Scientist: The target is the archaeal sulfur reduction protein DsrE: MKGKEEYIAVVAKDVESQFEALRVALGAVLEEHKSDLYILNHELDFDYMKKICDDCPEEFEDNLEFLTDMRGHLYSNVKENEKYNFTTLSMDEIMKKLKEYNVVIPY

The starting binder is a nanobody: EVQLVESGGGLVQAGGSLGLSCSASGLESKPLARGWYRQAPGKQREFVARILSSGRTDYADTVKGRFTISRDNAKNTVYLQMNSLKPEDTAVYYCSSFASSFRRYWGQGTLVTVSS

Co-folded model of the target and the binder:
């Protein structure tokens, strides 16, 4: 595989961070970087998003789709997130993959 | 209220050309992205082409070299020029815009039928 492309990983570690993490990943791909989203240790919580705004759950799903349209990847260590097209990886695999990015943005 | 309206669909012979347009109302003049998707009978909607606010364009591999996306931000309009059409291009074509609010909007679709 060709080695170093400029890659950004954005990592959400809890429900409170999931929305902002996705927004940051989207910003990166719109600035013509490659950006992947990692959702760690929690299932995506759309009820929490609904508390932020009525349209936030739908916005989040649209944003996930757009990120993958822009060739971003979705990773999680929580199998339940596969219904939103996340790829499930073990924490060990995630930690190895995170070393391959130019920038890792934790939330 | 944001509305996207496609036009230009119709019946065309294989090898022919067709131009689609999509005008937006209630949408900012320079959204983050504008694009075209299509859905053939019995299939999932698939990406066709997009143009970012920066002007960068992207195409699905199946349409590269045959389709061209362009825009006129002053008219709040995105275009899709389709050349060398094939029967497999038959689908309902949807216009899409991704606003600076991170909201995605869709048109109602316009049918393109390519006969052999």
């Amino acid at each position: 595989m060709k080695g170093k492309e400029e890659y950004i990983a954005v990592v959400a570690k809890d429900v409170e961070s999931q929305f902002e993490a996705l927004r940051v990943a989207l910003g990166a791909v719109l600035e013509e970087h490659k950006s992947d989203l990692y959702i760690l240790n929690h299932e995506l919580d759309f009820d929490y998003m609904k508390k932020i705004c009525d349209d936030c759950p739908e916005e989040f799903e649209d944003n996930l789709e757009f990120l993958t349209d822009m060739r971003g990847h979705l990773y999680s260590n929580v199998k339940e997130n596969e219904k939103y097209n996340f790829t499930t990886l073990s924490m060990d695999e995630i930690m190895k993959k995170l070393k391959e990015y130019n920038v890792v943005i934790p939330y | 209220e944001v509305q996207l309206v496609e036009s230009g669909g119709g019946l065309v012979q294989a090898g022919g050309s067709l131009g689609l347009s999509c005008s937006a109302s209630g949408l900012e003049s320079k959204p983050l992205a504008r694009g075209w998707y299509r859905q053939a009978p019995g299939k999932q909607r698939e990406f066709v082409a997009r143009i970012l606010s920066s002007g960068r364009t992207d195409y699905a591999d199946t349409v590269k070299g045959r389709f061209t996306i362009s825009r006129d931000n002053a008219k709040n309009t995105v275009y899709l020029q389709m050349n060398s059409l094939k029967p497999e291009d038959t689908a309902v074509y949807y216009c899409s815009s991704f606003a600076s609010s991170f909201r995605r909007y869709w048109g109602q679709g316009t049918l393109v039928t390519v006969s052999s």

Numbering runs sequentially along each chain, with no antibody scheme. How does the binder sit?

Colleague: All structures and binding effects here are model predictions, not measurements. The nanobody lies against a mostly helical surface. Its L32, A33, L52, F98 and F102 cover a hydrophobic patch formed by target L26, L30, F66 and M70. In CDR3, R103 pairs with target D55, and R104 with target E65 and D69 while resting against D62 and F66. Binder Y37 and R50 hydrogen-bond to target D69.

Scientist: What happens in the first step, with R50D, S101D and R103Y?

Colleague: The variant scores far below the start, with no reliable pose. It removes the arginines that held target D69 and D55 and adds two acids near an acidic surface, so charge mismatch is plausible.

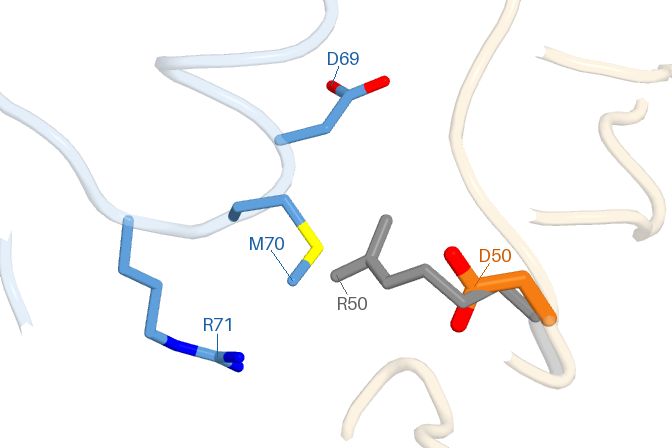
R50D near target D69, M70 and R71, overlaid on the earlier pose, with the old side chain gray, the new orange and target residues blue. These views use one predicted model apiece and draw its polar contacts as dashes; only those that persist from model to model count as bonds in the text.

Scientist: And R104I alone?

Colleague: The calculation strongly disfavors it and cannot place the binder confidently. Isoleucine cannot form arginine's salt bridges to target E65 and D69, which suggests they help anchor CDR3.

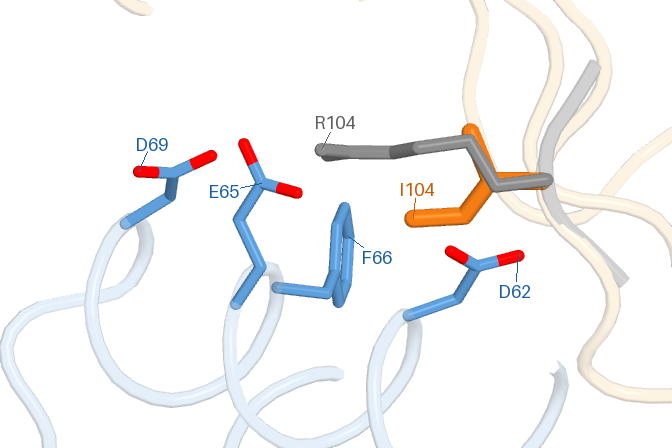
R104I beside target D62, E65, F66 and D69.

Scientist: What about R50G, F98D and F102L?

Colleague: That is far less likely to bind, by the model, and the pose is uncertain. Both phenylalanines lay against target L26. Putting a charge in that greasy patch is probably costly, though the changes can't be separated.

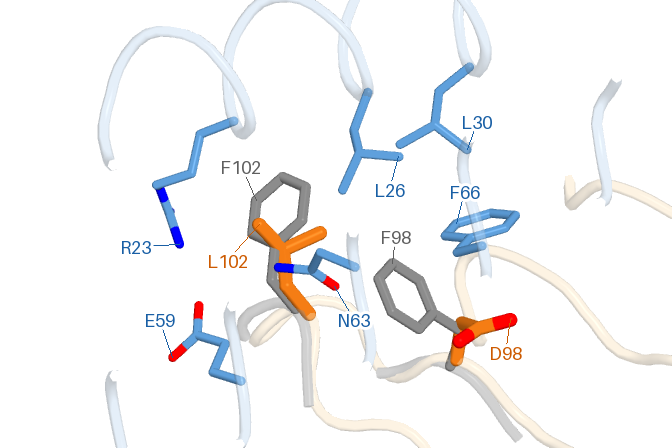
F102L and F98D with target R23, L26 and F66.

Scientist: R50D, R56L and F102S?

Colleague: They score far below the start, without a dependable pose. Serine is too small to cover target R23 and L26 as F102 did, and the CDR2 arginines that touched target D69 and E32 are gone too.

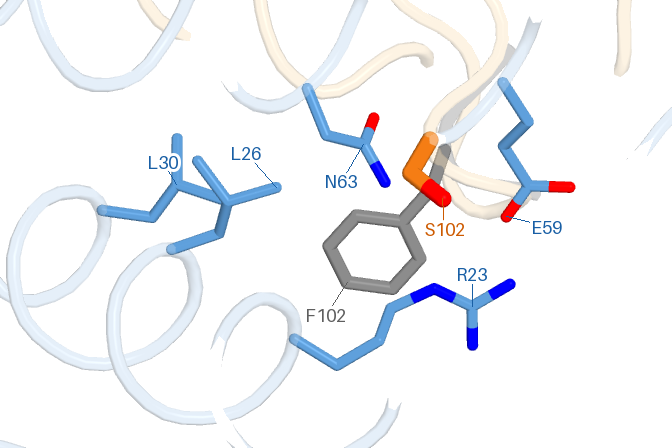
F102S near target R23 and L26, overlaid on the earlier pose.

Scientist: Suppose F102S comes with R104Y.

Colleague: The pair is heavily disfavored, and no convincing complex emerges. Tyrosine offers a ring but no positive charge for the target's acids, while serine gives up hydrophobic cover.

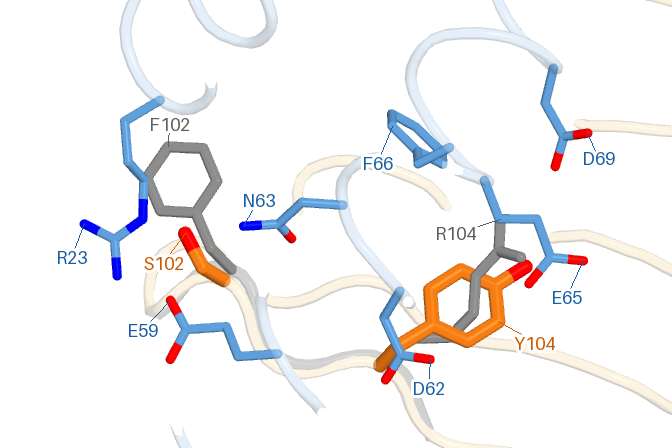
R104Y and F102S near target R23, E65 and D69, overlaid on the earlier pose.

Scientist: How do F98L, R103K and R104I fare?

Colleague: Far below the start, with the placement unresolved. R104I was that damaging alone, so this says little about the other two.

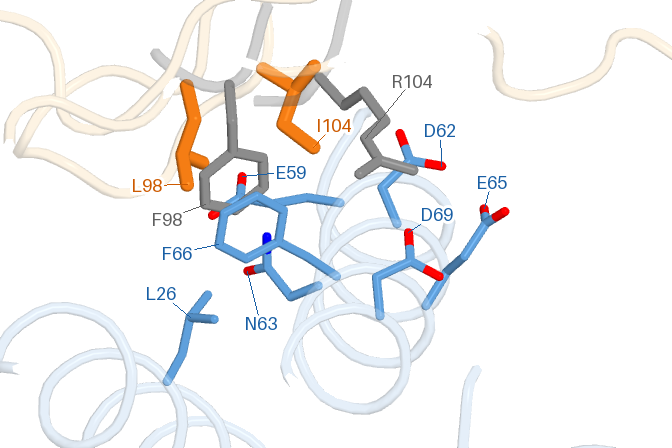
R104I and F98L with target L26, E65, F66 and D69.

Scientist: And just R103K with R104I?

Colleague: Binding is again much less likely, by the model, with no trustworthy pose. Keeping F98 and a positive charge for target D55 doesn't make up for losing R104.

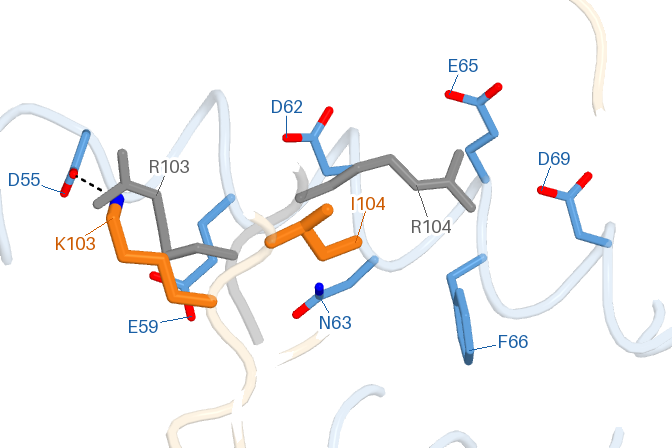
R104I and R103K with target D55, E65 and D69.

Scientist: What does F102Y do?

Colleague: It scores above the start and becomes the best design so far. The ring still lies on target R23 and L26, and its backbone now hydrogen-bonds to target N63. Binder F98 gains target L30 and R104 pairs with target D62, though A33 leaves target F66. Tyrosine seems to settle the loop at the patch's polar edge.

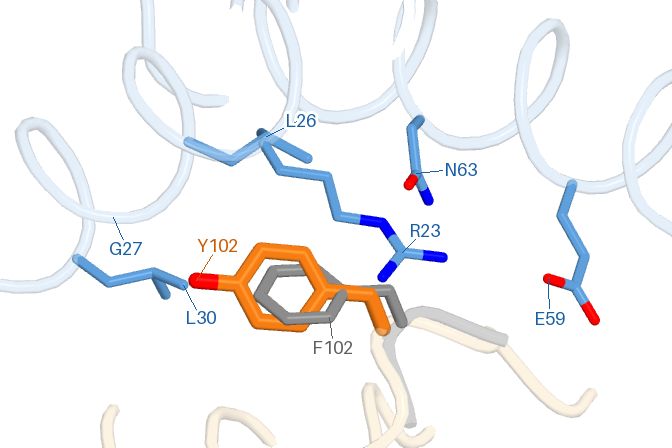
F102Y among target R23, L26 and N63.

Scientist: Building on that, S101A and R104F?

Colleague: The calculation disfavors them sharply and finds no firm pose. S101 only grazed target R23, so the likelier cause is replacing R104, which bridged target D62, E65 and D69, with an uncharged ring.

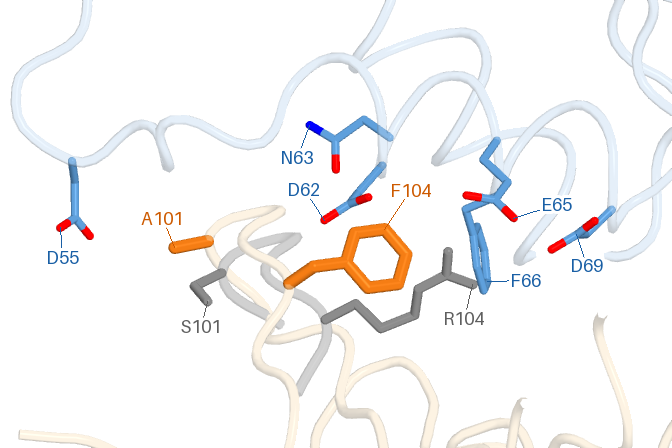
R104F and S101A with target D62, E65, F66 and D69.

Scientist: D58N with R104I?

Colleague: That scores far below the best design so far, and the pose is unclear. Besides R104's salt bridges, it gives up the charge pairing of CDR2's D58 with target R71, whose separate worth is unknown.

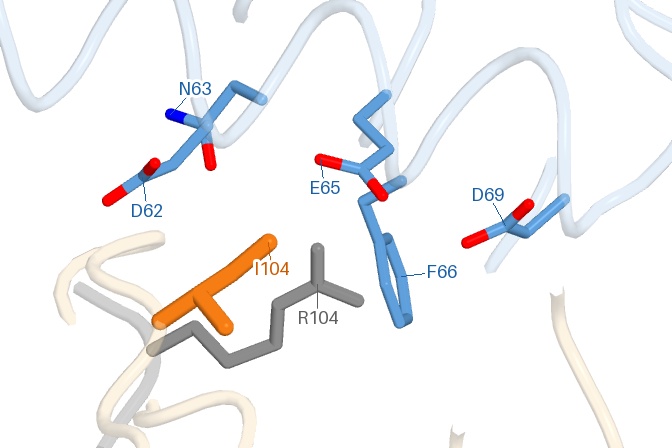
R104I facing target D62, E65 and D69.

Scientist: What about R50Y and Y59D, in CDR2?

Colleague: This variant is more likely to bind, by the model, and both changes carry forward. Y50 still rests on target M70, giving up the hydrogen bond to D69 but removing a positive charge near target R71. Binder D59 bonds to R71 through its backbone, and framework D61 and F47 gain target R71 and D69. Better charge matching may explain it, but neither change is isolated.

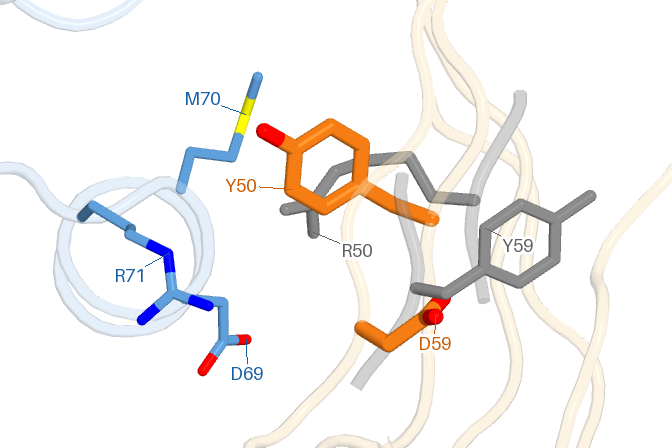
R50Y and Y59D beside target D69, M70 and R71.

Scientist: Next, F98K, S101G and R104V?

Colleague: They score far below the best design so far. K98 hydrogen-bonds to target N63 but loses L26 and L30, and V104 only touches target D62, with no salt bridges. Hydrophobic cover and charge pairing both appear to suffer.

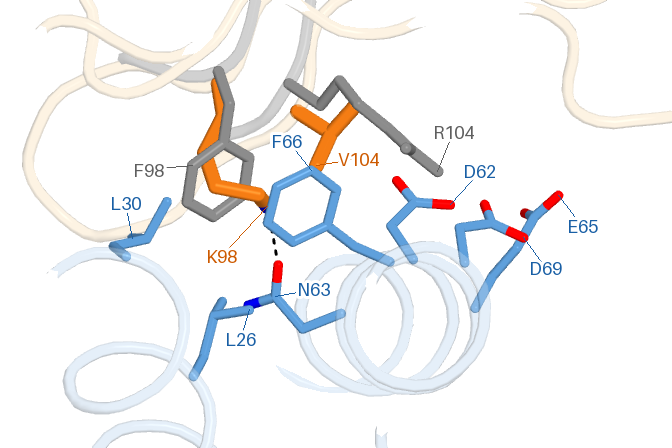
F98K and R104V with target L26, L30, D62 and N63.

Scientist: S101D and R104I?

Colleague: Strongly disfavored by the calculation. I104 keeps only a contact with target D62, and Y102 slips off target L30. D101 brushes target E59, hardly a welcoming neighbor for an acid.

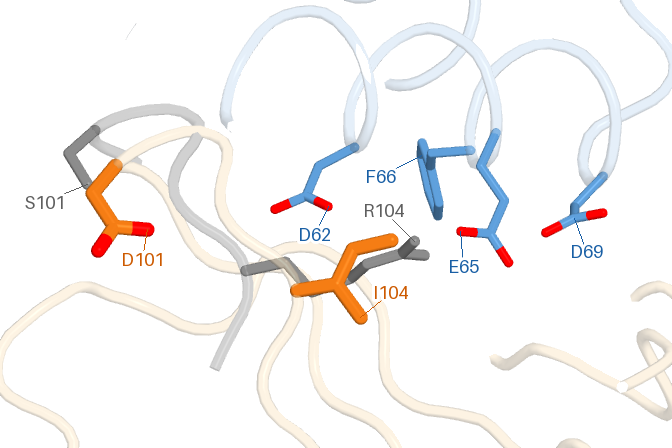
R104I and S101D with target D62, E65 and D69.

Scientist: And Y50R, F98L and R104I?

Colleague: The model makes binding far less likely and offers no secure pose. Arginine returns to the position near target R71, but losing R104 could suffice to explain this.

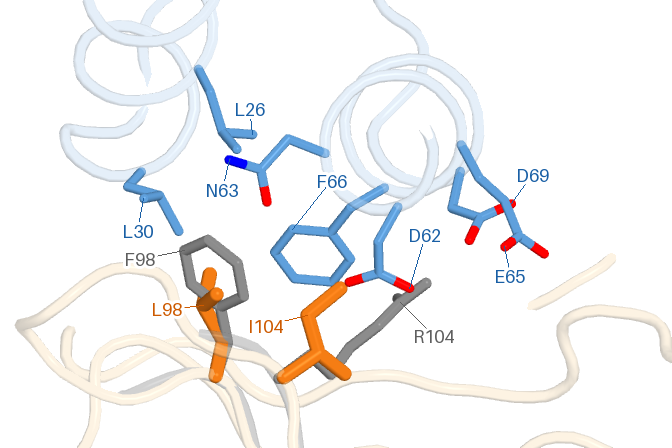
R104I and F98L near target L30, E65 and F66, overlaid on the earlier pose.

Scientist: How about A33G, L52Y and D59V?

Colleague: That scores below the best design so far. G33 loses target F66, Y52 trades target L30 and M70 for E32, and V59 loses the bond to target R71. New contacts elsewhere apparently don't compensate.

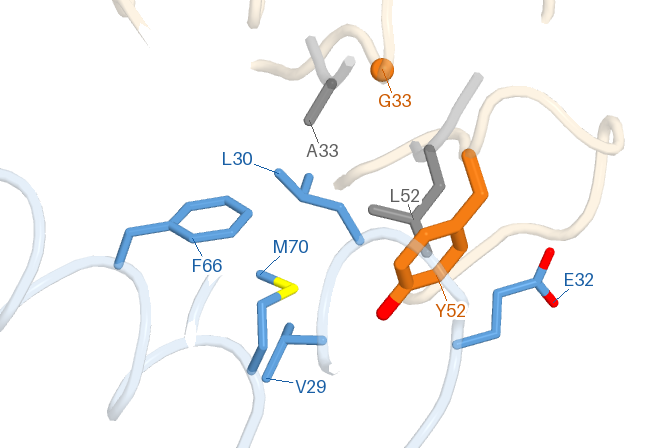
L52Y and A33G with target L30, E32, F66 and M70.

Scientist: Y50F with S54D?

Colleague: The calculation disfavors them by a wide margin. F50 still sits on target M70, but D54 replaces a hydrogen bond to target E32 with a like charge. Binder F98 and Y102 also lose target L30. Repulsion is the natural suspect, though the missing hydroxyl may matter.

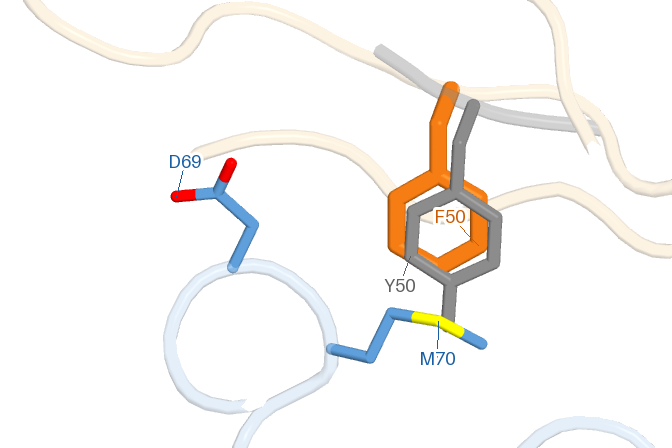
Y50F next to target D69 and M70.

Scientist: S54T, F98L and R103K?

Colleague: Together they score above the best design so far and carry forward. T54 keeps the hydrogen bond to target E32 and also packs against it. L98 holds target L30 and F66 but releases L26 and N63, K103 keeps target D55, and R104 loses its bridge to target D69. The contacts don't clearly explain the gain.

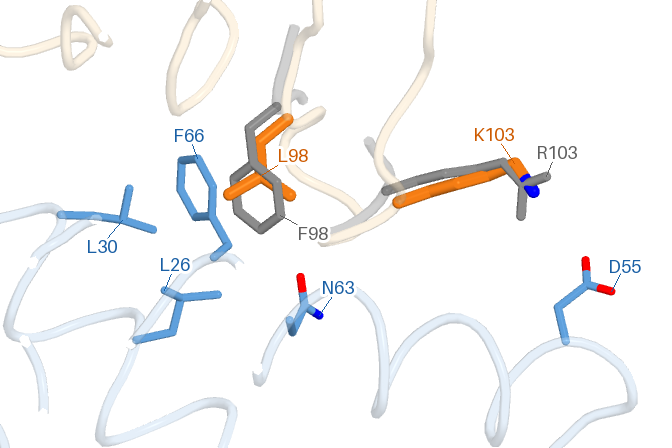
F98L and R103K with target L30, D55 and F66.

Scientist: Then L98W alone?

Colleague: Much less likely to bind, by the model. Tryptophan hydrogen-bonds to target N63 but leaves L30, while Y102 loses target L30 and R104 loses target F66. It may be too bulky for its neighbors to stay seated.

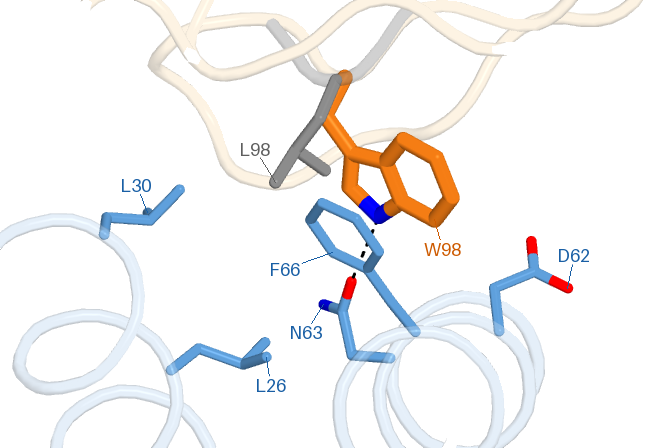
L98W among target L30, N63 and F66.

Scientist: And Y50R, L98R and Y102W?

Colleague: They score far below the best design so far. W102 spreads across target F19, L22 and F60, and R98 hydrogen-bonds to target N63, but CDR2's L52 and R56 lose target L30, E5 and E32. Extra CDR3 contact may come at CDR2's expense, and R98 puts charge on the hydrophobic patch.

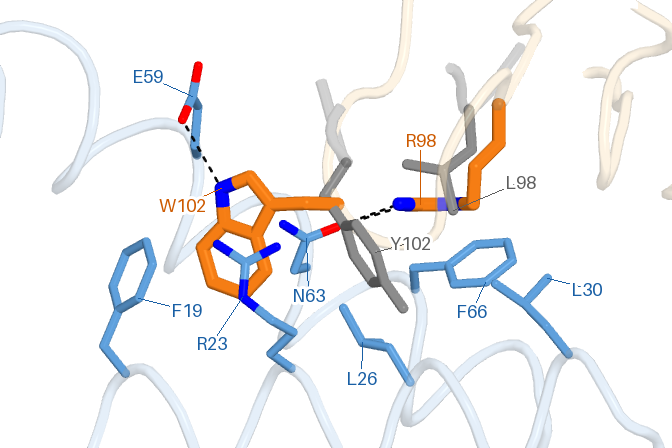
Y102W and L98R with target F19, R23, L30 and N63.

Scientist: Which design comes out best overall?

Colleague: The one carrying R50Y, S54T, Y59D, F98L, F102Y and R103K. It scores far above the start, with a confidently predicted interface: EVQLVESGGGLVQAGGSLGLSCSASGLESKPLARGWYRQAPGKQREFVAYILSTGRTDDADTVKGRFTISRDNAKNTVYLQMNSLKPEDTAVYYCSSLASSYKRYWGQGTLVTVSS

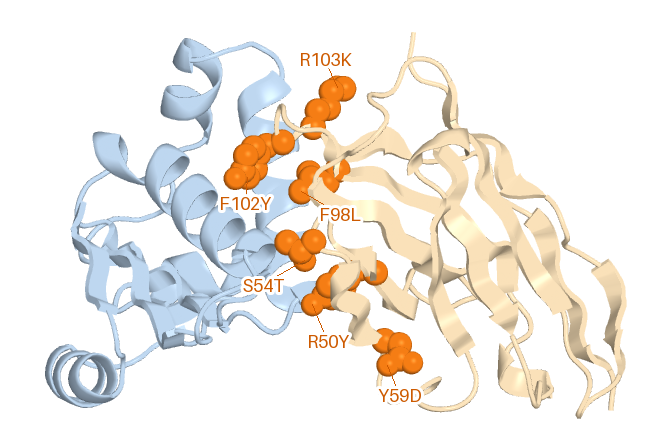
The final complex, with the target pale blue, the binder pale orange and side chains differing from the start as orange spheres.

Scientist: So what does this target want from a binder?

Colleague: The predictions favor hydrophobic cover over target L26, L30, F66 and M70, ringed by matching charges. That means leucine or phenylalanine at binder position 98 and tyrosine at 102, supported by A33, Y50 and L52. They favor R104 facing target E65 and F66, a positive residue at 103 for target D55, a small hydroxyl side chain at 54 for target E32, and acids around target R71.

They disfavor every tested variant that replaces R104, and tryptophan at 98. Charge at 98, serine at 102 and acids at 54 or 101 also look worth avoiding, though those appear only alongside other changes.